Client: My target is a TipAS antibiotic-recognition domain-containing protein from Streptococcus gallolyticus. The site is mostly helical, mixing hydrophobic and charged residues.

Target: MTFTAYDKSELEAFQREAKERWGTTEAYQAFEKNPQTDFSVITEEMAAIMKAFAKLKEFSFSDGKVQKQVETLQSYISEHFYPCDMEILSDLGQMYIADNRFIAFIDKTAGQGTASFVSSAIAEYVKNNE

Starting nanobody, numbered sequentially along the chain: QVQLQESGGGLVQAGGSLRLSCTYSGQTFRPGNMGWFRQAPGKERETVATIYPLLPLIQYADAVKGRFTISRDNAKDTVYLEMNSLKPEDTAVYYCASDRGFRPTDDWDNWGQGTQVTVSS

Here is the predicted structure of the unmutated complex.
């Protein structure tokens, strides 16, 4: 059901990192005022998934570790939102690179080139699971 | 199909606070993106605050930054808009909207009926 790789100490580490990166901006101040733990966990869980992709950027898209991370993303969406079939997953991968704002925010969160890597990894996954 | 219902609107004096709620229901699936929009009489509907959890990203209109906060509680199937330091120009019908959030062409497929917020001077 839940993304069990998250625990309380990991959530707290993500919150400290956000404060360190943009603690002087009004966007961070609005984020810090969010009182909802479930809301914070949802946004932090996706950020963790993107950061996990970023750690894999040196590997081929077809590498088993990369393909497993795509499966993790797909399962996360299916558990928390709606059944994420291959068509939806493919569309999501295209969406990540369709808007320069999305690229910028994903890459700011998880590191330069992450949006492009995730999009390519998804495309490889979809191709391999025809 | 997802149905959205807003609540929490009303009359408040300038400087006051309100919290709007939007409950989504209907089926077993949750919308991906959710947002708050508003429309004053004689004006076009405008974006107030949006949350895109699959990016992830939260955005606010410049006019409300620092005063309004969007949040989402999936356990209660509810999105909130916390409005502080309200001004007469915040007077509008406030709408909750959602979309699936996986295509660049998704453009807020589902809308609530709206809740009136009136800020007196």
């Amino acid at each position: 059901m839940t993304f069990t790789a998250y625990d309380k100490s990991e959530l707290e580490a993500f919150q400290r990192e956000a404060k360190e990166r943009w603690g002087t901006t009004e966007a961070y101040q609005a984020f810090e005022k969010n009182p909802q733990t479930d809301f914070s966990v949802i946004t932090e869980e996706m950020a963790a998934i993107m950061k996990a992709f970023a750690k894999l950027k040196e590997f081929s898209f077809s590498d088993g570790k990369v393909q497993k991370q795509v499966e993790t993303l797909q399962s996360y969406i299916s558990e928390h939102f709606y059944p994420c079939d291959m068509e939806i997953l493919s569309d999501l991968g295209q969406m990540y690179i369709a808007d320069n704002r999305f690229i910028a925010f994903i890459d700011k969160t998880a590191g330069q080139g992450t949006a492009s890597f995730v999009s390519s990894a998804i495309a490889e996954y979809v191709k391999n699971n025809e | 199909q997802v149905q959205l219902q807003e609540s929490g609107g009303g009359l408040v004096q300038a400087g006051g606070s309100l919290r709007l709620s939007c409950t989504y229901s209907g089926q077993t699936f949750r919308p991906g993106n959710m947002g708050w929009f508003r429309q004053a009489p004689g004006k076009e509907r405008e974006t107030v605050a949006t949350i895109y959890p699959l990016l992830p990203l939260i955005q606010y209109a410049d006019a409300v930054k620092g005063r309004f906060t969007i949040s989402r509680d999936n356990a209660k199937d509810t999105v909130y808009l916390e409005m502080n330091s309200l001004k007469p120009e915040d007077t509008a019908v406030y709408y909750c909207a959602s979309d699936r959030g996986f295509r660049p062409t998704d453009d807020w497929d589902n809308w609530g009926q709206g809740t009136q917020v009136t800020v007196s001077s």

Consultant: Every structure and binding outcome here is predicted, not measured. Initially, the binder's CDR2 loop lays Pro53 through Leu57 against hydrophobic target residues, CDR1 meets target His80 through Pro83, and CDR3 reaches target Asp91 and Leu92. Each step mutates the parent, meaning the best binder so far.

Client: Does Pro31→Gly + Leu57→Ile damage binding?

Consultant: It does; predicted binding suffers badly. Binder position 31 only grazes target Phe81 either way, while position 57 trades target Phe105 for Phe31 and Thr37. The binder shifts, and its Leu54 loses target Leu92. Glycine's flexibility or isoleucine's branching could be responsible.

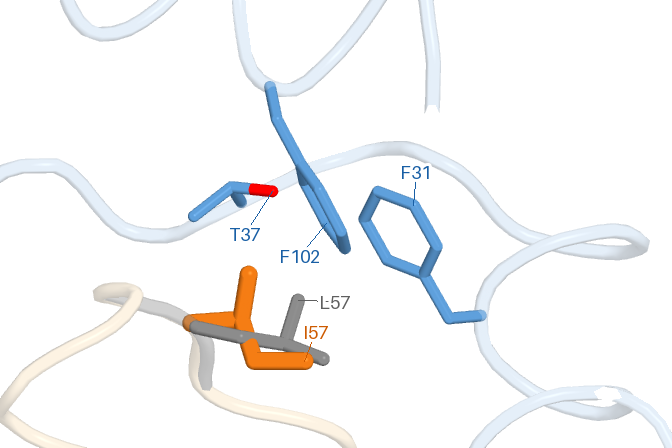
Leu57→Ile near target Phe31, Thr37 and Phe102, with the old side chain gray and overlaid on the new pose, the new one orange and target residues blue. Each close-up shows one of several predicted models, with close polar atoms joined by dashes; the discussion ignores those that don't recur across predictions.

Client: With Phe29→Ala + Gly101→Arg, should we expect improvement?

Consultant: No, expect a decline. The binder's Phe29 ring rests on target Tyr82 and Pro83, whereas alanine hardly reaches that loop. Binder Arg101 merely brushes target Tyr82. Lost ring packing is a plausible cause, though the two mutations aren't separated.

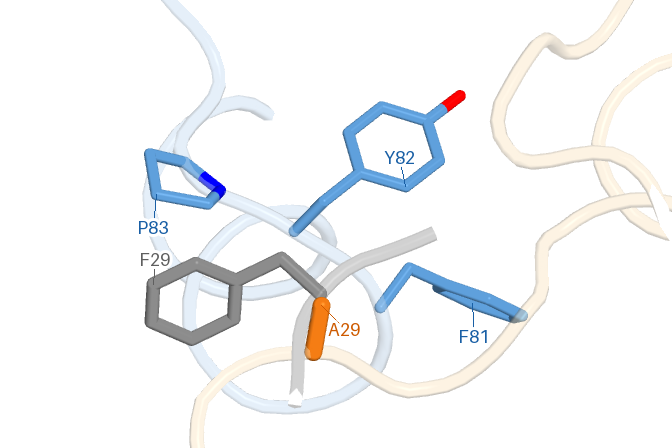
Phe29→Ala beside target Phe81, Tyr82 and Pro83.

Client: Say we engineer in Pro31→Phe. Gain, loss or no real change?

Consultant: A large predicted loss. Proline has little contact with target Phe81, yet replacing it leaves the binder without a reliable placement. Its rigid ring may help shape CDR1.

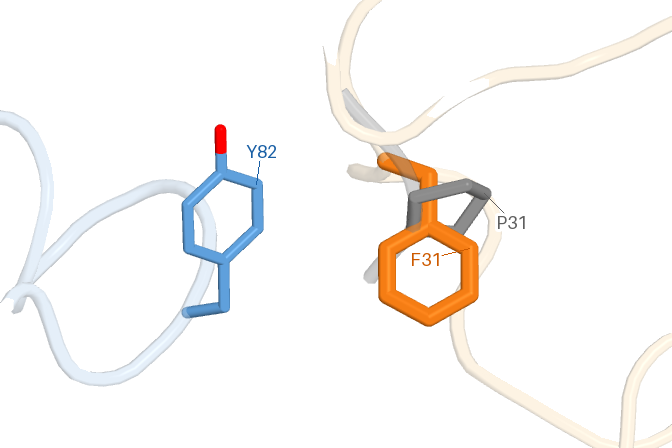
Pro31→Phe near target Tyr82.

Client: Does binding survive Leu54→Glu intact?

Consultant: No, it is predicted to weaken sharply. Binder Leu54 nestles among target Ile77, Phe81 and Leu92, with a backbone hydrogen bond to Tyr96. Glutamate yields no dependable pose, probably because burying a charge in that oily pocket is costly.

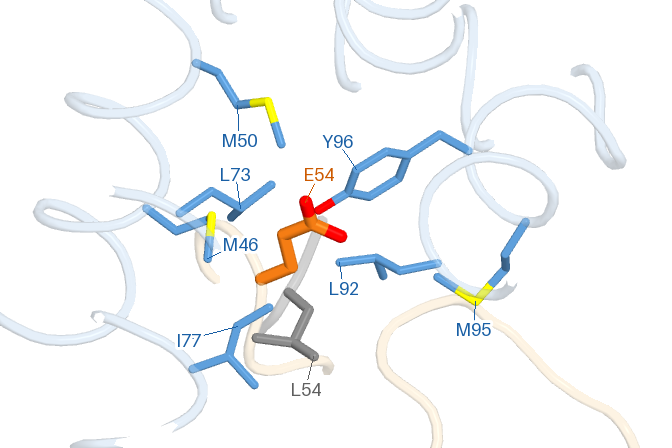
Leu54→Glu, overlaid on the parent's pose, among target Ile77, Leu92 and Tyr96.

Client: For Arg30→Leu, which way does binding move?

Consultant: Downward, in the prediction. Leucine keeps the backbone-to-backbone hydrogen bond with target Phe81, but replaces arginine's bond to the target His80 backbone with packing. The binder repositions, and its Leu54, Leu55 and Pro56 each lose a hydrophobic partner.

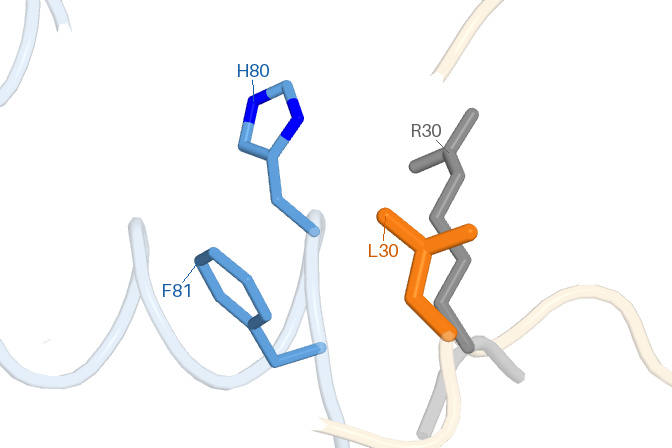
Arg30→Leu by target His80 and Phe81, with the parent overlaid on the new pose.

Client: Is Arg30→Lys likely to gain or lose affinity?

Consultant: It is predicted to gain, and becomes the parent. Lysine also keeps the bond to target Phe81 and loses the one to His80, so that loss alone can't explain leucine's decline. As the pose adjusts, binder Asn74 bonds to the target His80 backbone, binder Tyr52 meets target Trp22, and binder Arg103 meets target Phe14. A flexible, positive side chain may suit this arrangement.

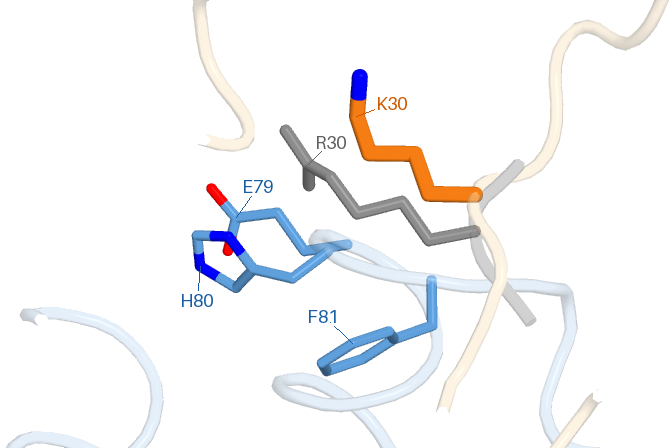
Arg30→Lys beside target Glu79, His80 and Phe81.

Client: Does Leu54→Gly + Phe102→Ile harm binding?

Consultant: It does, severely, in the model. In the parent, Leu54 fills its pocket and binder Phe102 lies against target Tyr82, Ile88 and Asp91. The variant can't be placed with confidence. Shrinking two hydrophobic anchors probably costs too much, though each one's share is unknown.

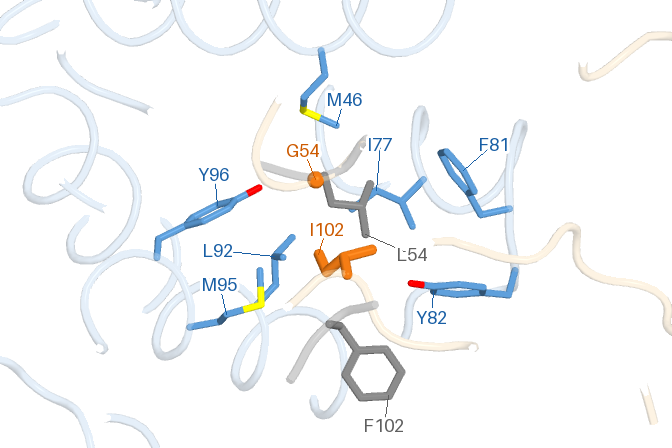
Leu54→Gly + Phe102→Ile, overlaid on the parent's pose, near target Ile77, Phe81, Tyr82 and Leu92.

Client: Should Pro31→Phe improve this parent, which carries Lys30?

Consultant: No, expect a steep decline. Where proline skims target Phe81, phenylalanine reaches Asp91, Leu92 and Met95. But the binder moves: its Phe29 leaves target Tyr82, and its Lys30 loses the backbone bond to target Phe81. The new packing seems to come at the expense of CDR1's existing hold.

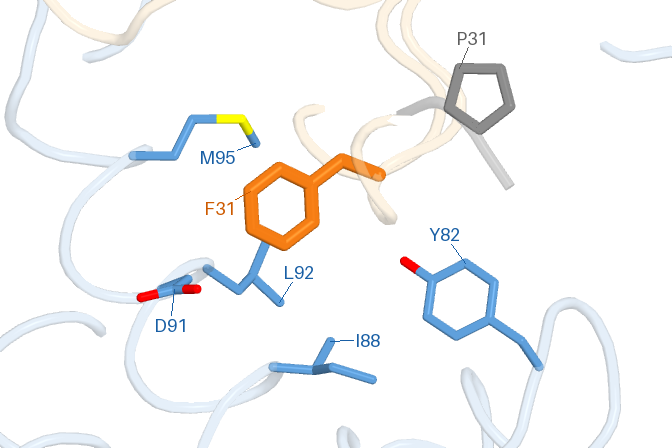
Pro31→Phe near target Asp91, Leu92 and Met95, with the parent overlaid on the new pose.

Client: Suppose we make Lys30→Tyr. Gain, loss or neither?

Consultant: A large computed loss. Tyrosine leans on target His80 and Phe81, but the backbone bond disappears, and the shifted binder's Tyr52 leaves target Trp22. As with leucine, packing here appears a poor substitute for a charged side chain.

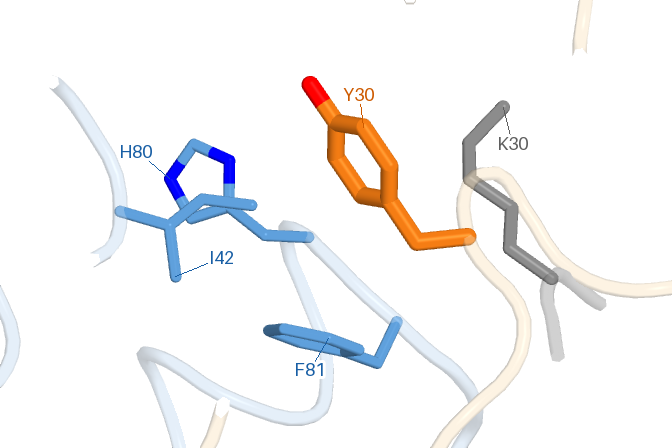
Lys30→Tyr beside target Ile42, His80 and Phe81.

Client: Does binding come through Thr105→Arg intact?

Consultant: Yes, and it is predicted to improve, so Arg105 joins Lys30 in the parent. Both threonine and arginine touch target Glu17, but the variant adds a backbone hydrogen bond there, and binder Leu55 regains target Phe102. Positive charge near glutamate may help, although Arg105 shows no salt bridge.

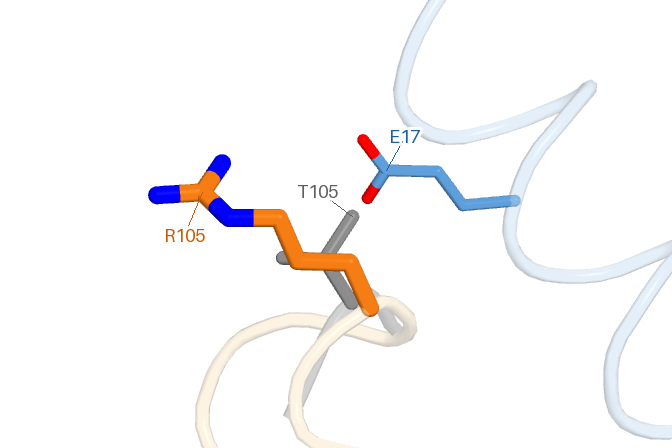
Thr105→Arg next to target Glu17.

Client: In which direction does Tyr52→Gly take binding?

Consultant: Far downward, by prediction. The binder's Tyr52 ring sits against target Trp22, and with glycine no trustworthy pose emerges. Removing the ring probably sacrifices aromatic packing and loosens CDR2.

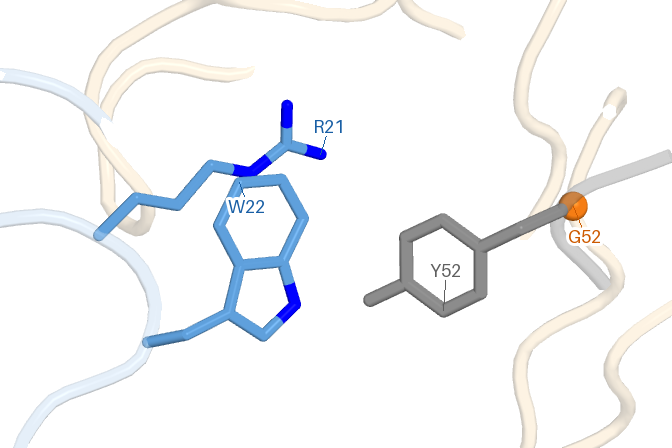
Tyr52→Gly, overlaid on the parent's pose, near target Arg21 and Trp22.

Client: Would Leu54→Ile + Arg105→Ala gain or lose affinity?

Consultant: It is expected to lose affinity. Binder Ile54 retains leucine's contacts and adds target Tyr82, while binder Ala105 leaves target Glu17 for Glu26. The pose changes, breaking binder Lys30's bond to target Phe81. The pocket contacts don't explain the decline, and either mutation could drive the movement.

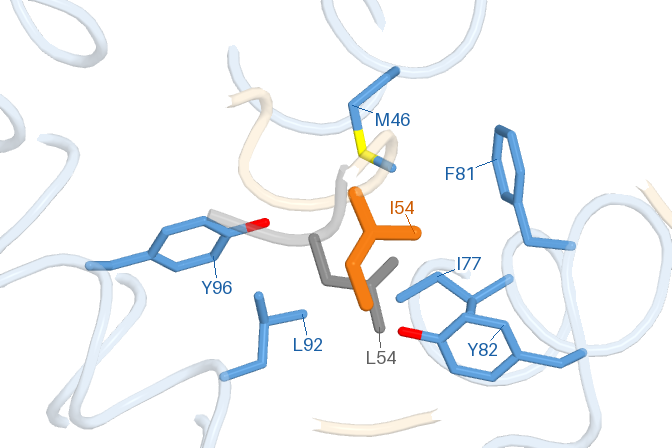
Leu54→Ile among target Ile77, Phe81, Tyr82 and Leu92.

Client: Is Pro56→Thr damaging?

Consultant: It is; modelled binding suffers. Proline fits against Thr43, Met46 and Ala47 on a target helix. Threonine keeps only Met46 of these and hydrogen-bonds to target Thr109, while binder Ile51 and Ile58 lose target Thr43. The polar bond apparently can't repay the lost fit.

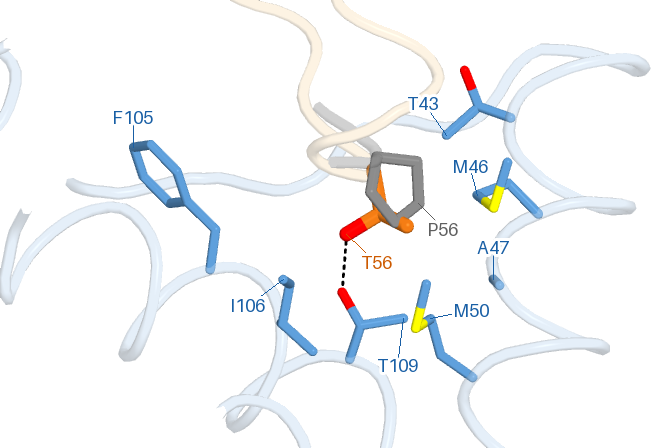
Pro56→Thr near target Thr43, Met46, Ala47 and Thr109.

Client: If we introduce Tyr52→Ile + Asp106→Glu, should the binder improve?

Consultant: No, expect a large decline. Binder position 52 loses target Trp22, position 106 loses its backbone hydrogen bond to target Arg21, and neither replacement finds a lasting partner. That fits a need for a ring at 52, but the glutamate may also contribute.

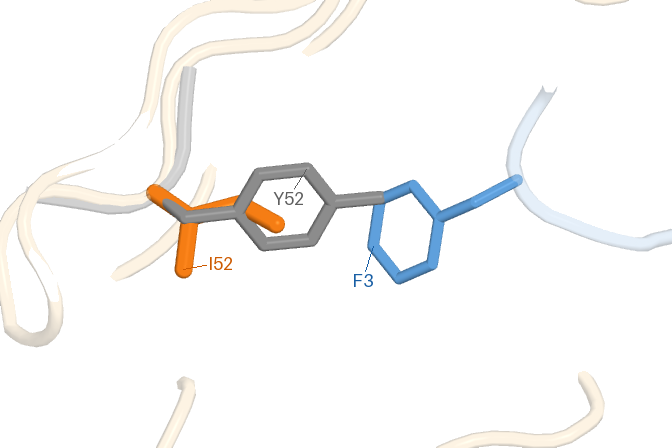
Tyr52→Ile with target Phe3, the parent overlaid on the new pose.

Client: Say we build in Leu55→Met + Pro104→Ala. Gain, loss or little change?

Consultant: A predicted loss. Methionine keeps leucine's partners, target Tyr96 and Phe102. Binder Pro104 contacts target Phe14, Glu17, Ala18, Arg21, Trp22 and Met95, whereas alanine just grazes Met95 in a shifted pose. That points toward the lost proline without isolating it.

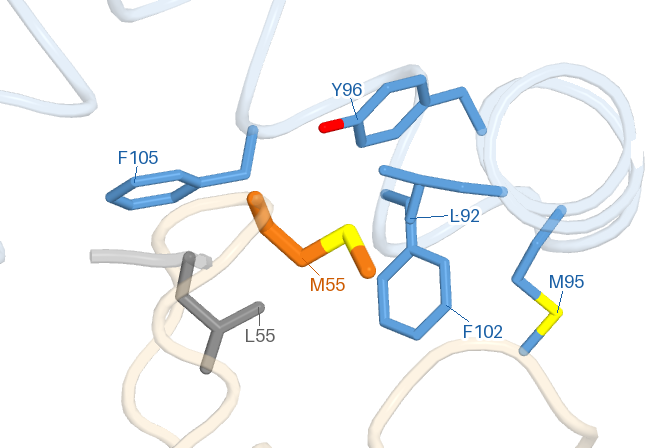
Leu55→Met near target Met95, Tyr96 and Phe102.

Client: Does binding withstand Leu57→Trp?

Consultant: No, it weakens greatly in the model. Tryptophan keeps target Phe31 but exchanges Phe105 for target Arg101 and Phe102. The binder is displaced, and its Arg103 loses target Phe14 and a salt bridge to Glu17. The bulky ring may be levering CDR3 out of position.

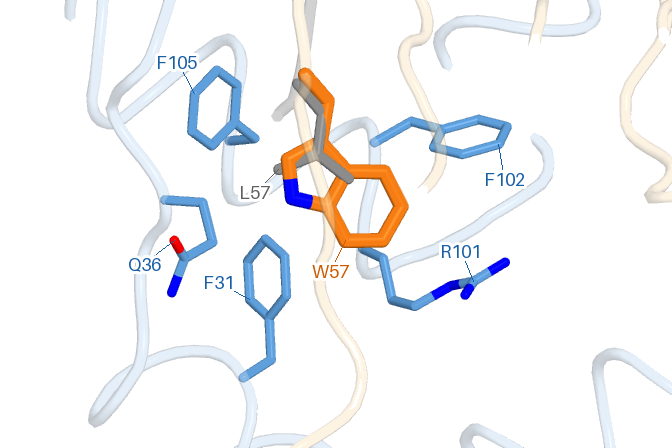
Leu57→Trp among target Phe31, Arg101, Phe102 and Phe105.

Client: Which way does binding go with Lys30→Met + Ile58→Asn?

Consultant: Steeply downward, as computed. The parent's Lys30 has its backbone bond to target Phe81, and its Ile58 touches target Asp38 and Thr43. The variant has no convincing placement, so contacts can't tell us whether lost charge or lost hydrophobic bulk matters more.

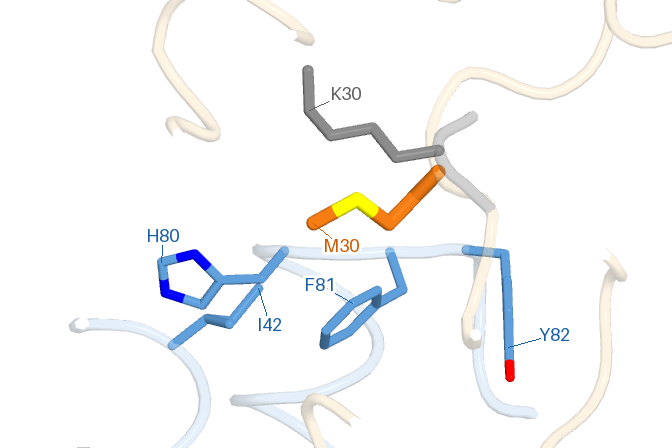
Lys30→Met, overlaid on the parent's pose, near target His80, Phe81 and Tyr82.

Client: Is Tyr52→Phe + Leu54→Phe likely to gain or lose affinity?

Consultant: A gain is predicted, and both mutations are kept. Binder Phe52 still meets target Trp22, so the hydroxyl looks dispensable. Binder Phe54 preserves leucine's contacts and adds target Tyr82, while binder Leu55 and Leu57 now also reach target Trp22. Fuller pocket packing is a plausible reason, but neither mutation can take sole credit.

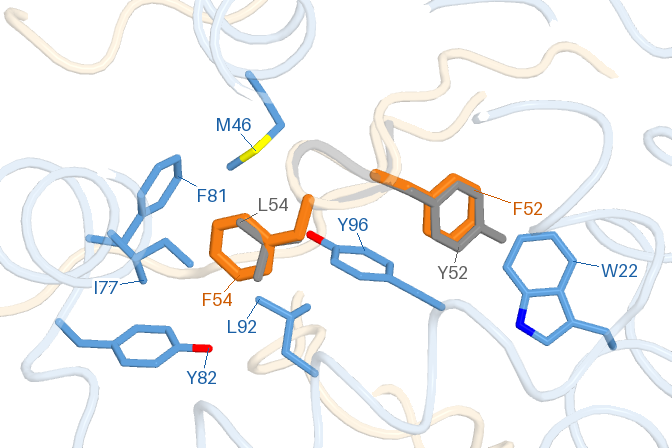
Tyr52→Phe + Leu54→Phe with target Trp22, Ile77, Phe81, Tyr82 and Leu92.

Client: Which design comes out best overall?

Consultant: The one carrying Arg30→Lys + Tyr52→Phe + Leu54→Phe + Thr105→Arg. It is predicted to bind far better than the start, with a confidently modelled interface.

Its sequence: QVQLQESGGGLVQAGGSLRLSCTYSGQTFKPGNMGWFRQAPGKERETVATIFPFLPLIQYADAVKGRFTISRDNAKDTVYLEMNSLKPEDTAVYYCASDRGFRPRDDWDNWGQGTQVTVSS

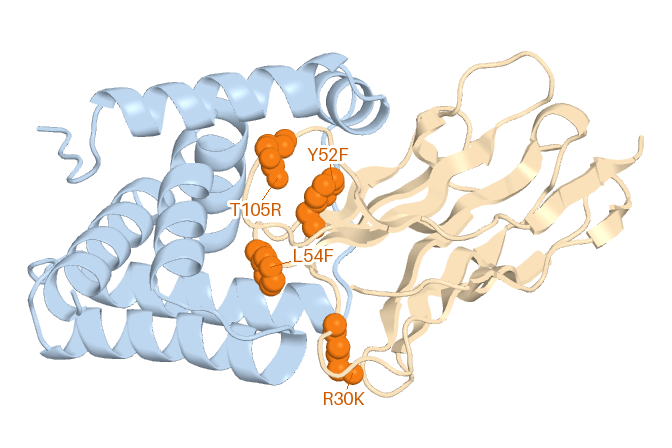
The whole final complex, with the target pale blue, the binder pale orange and side chains that differ from the start as orange spheres.

Client: So what does this target want from a binder?

Consultant: The predictions favor a hydrophobic CDR2: phenylalanine or leucine at 54 for the pocket of target Ile77, Phe81 and Leu92, an aromatic ring at 52 against target Trp22, proline at 56 against the helix, and leucine at 57.

In the binder's CDR1, they favor Phe29, Pro31 and a positive residue at 30, preferably lysine, with its backbone bonded to target Phe81. In CDR3, binder Phe102 and Pro104 supply packing, while Arg103 and Arg105 face acidic target residues. The evidence for binder positions 29, 102 and 104 comes from paired mutations, and for 103 from contacts alone.

They argue against charge at 54, ring removal at 52, tryptophan at 57, uncharged residues at 30 and replacing those prolines. A new local contact is often a poor trade when the rest of the binder shifts with it.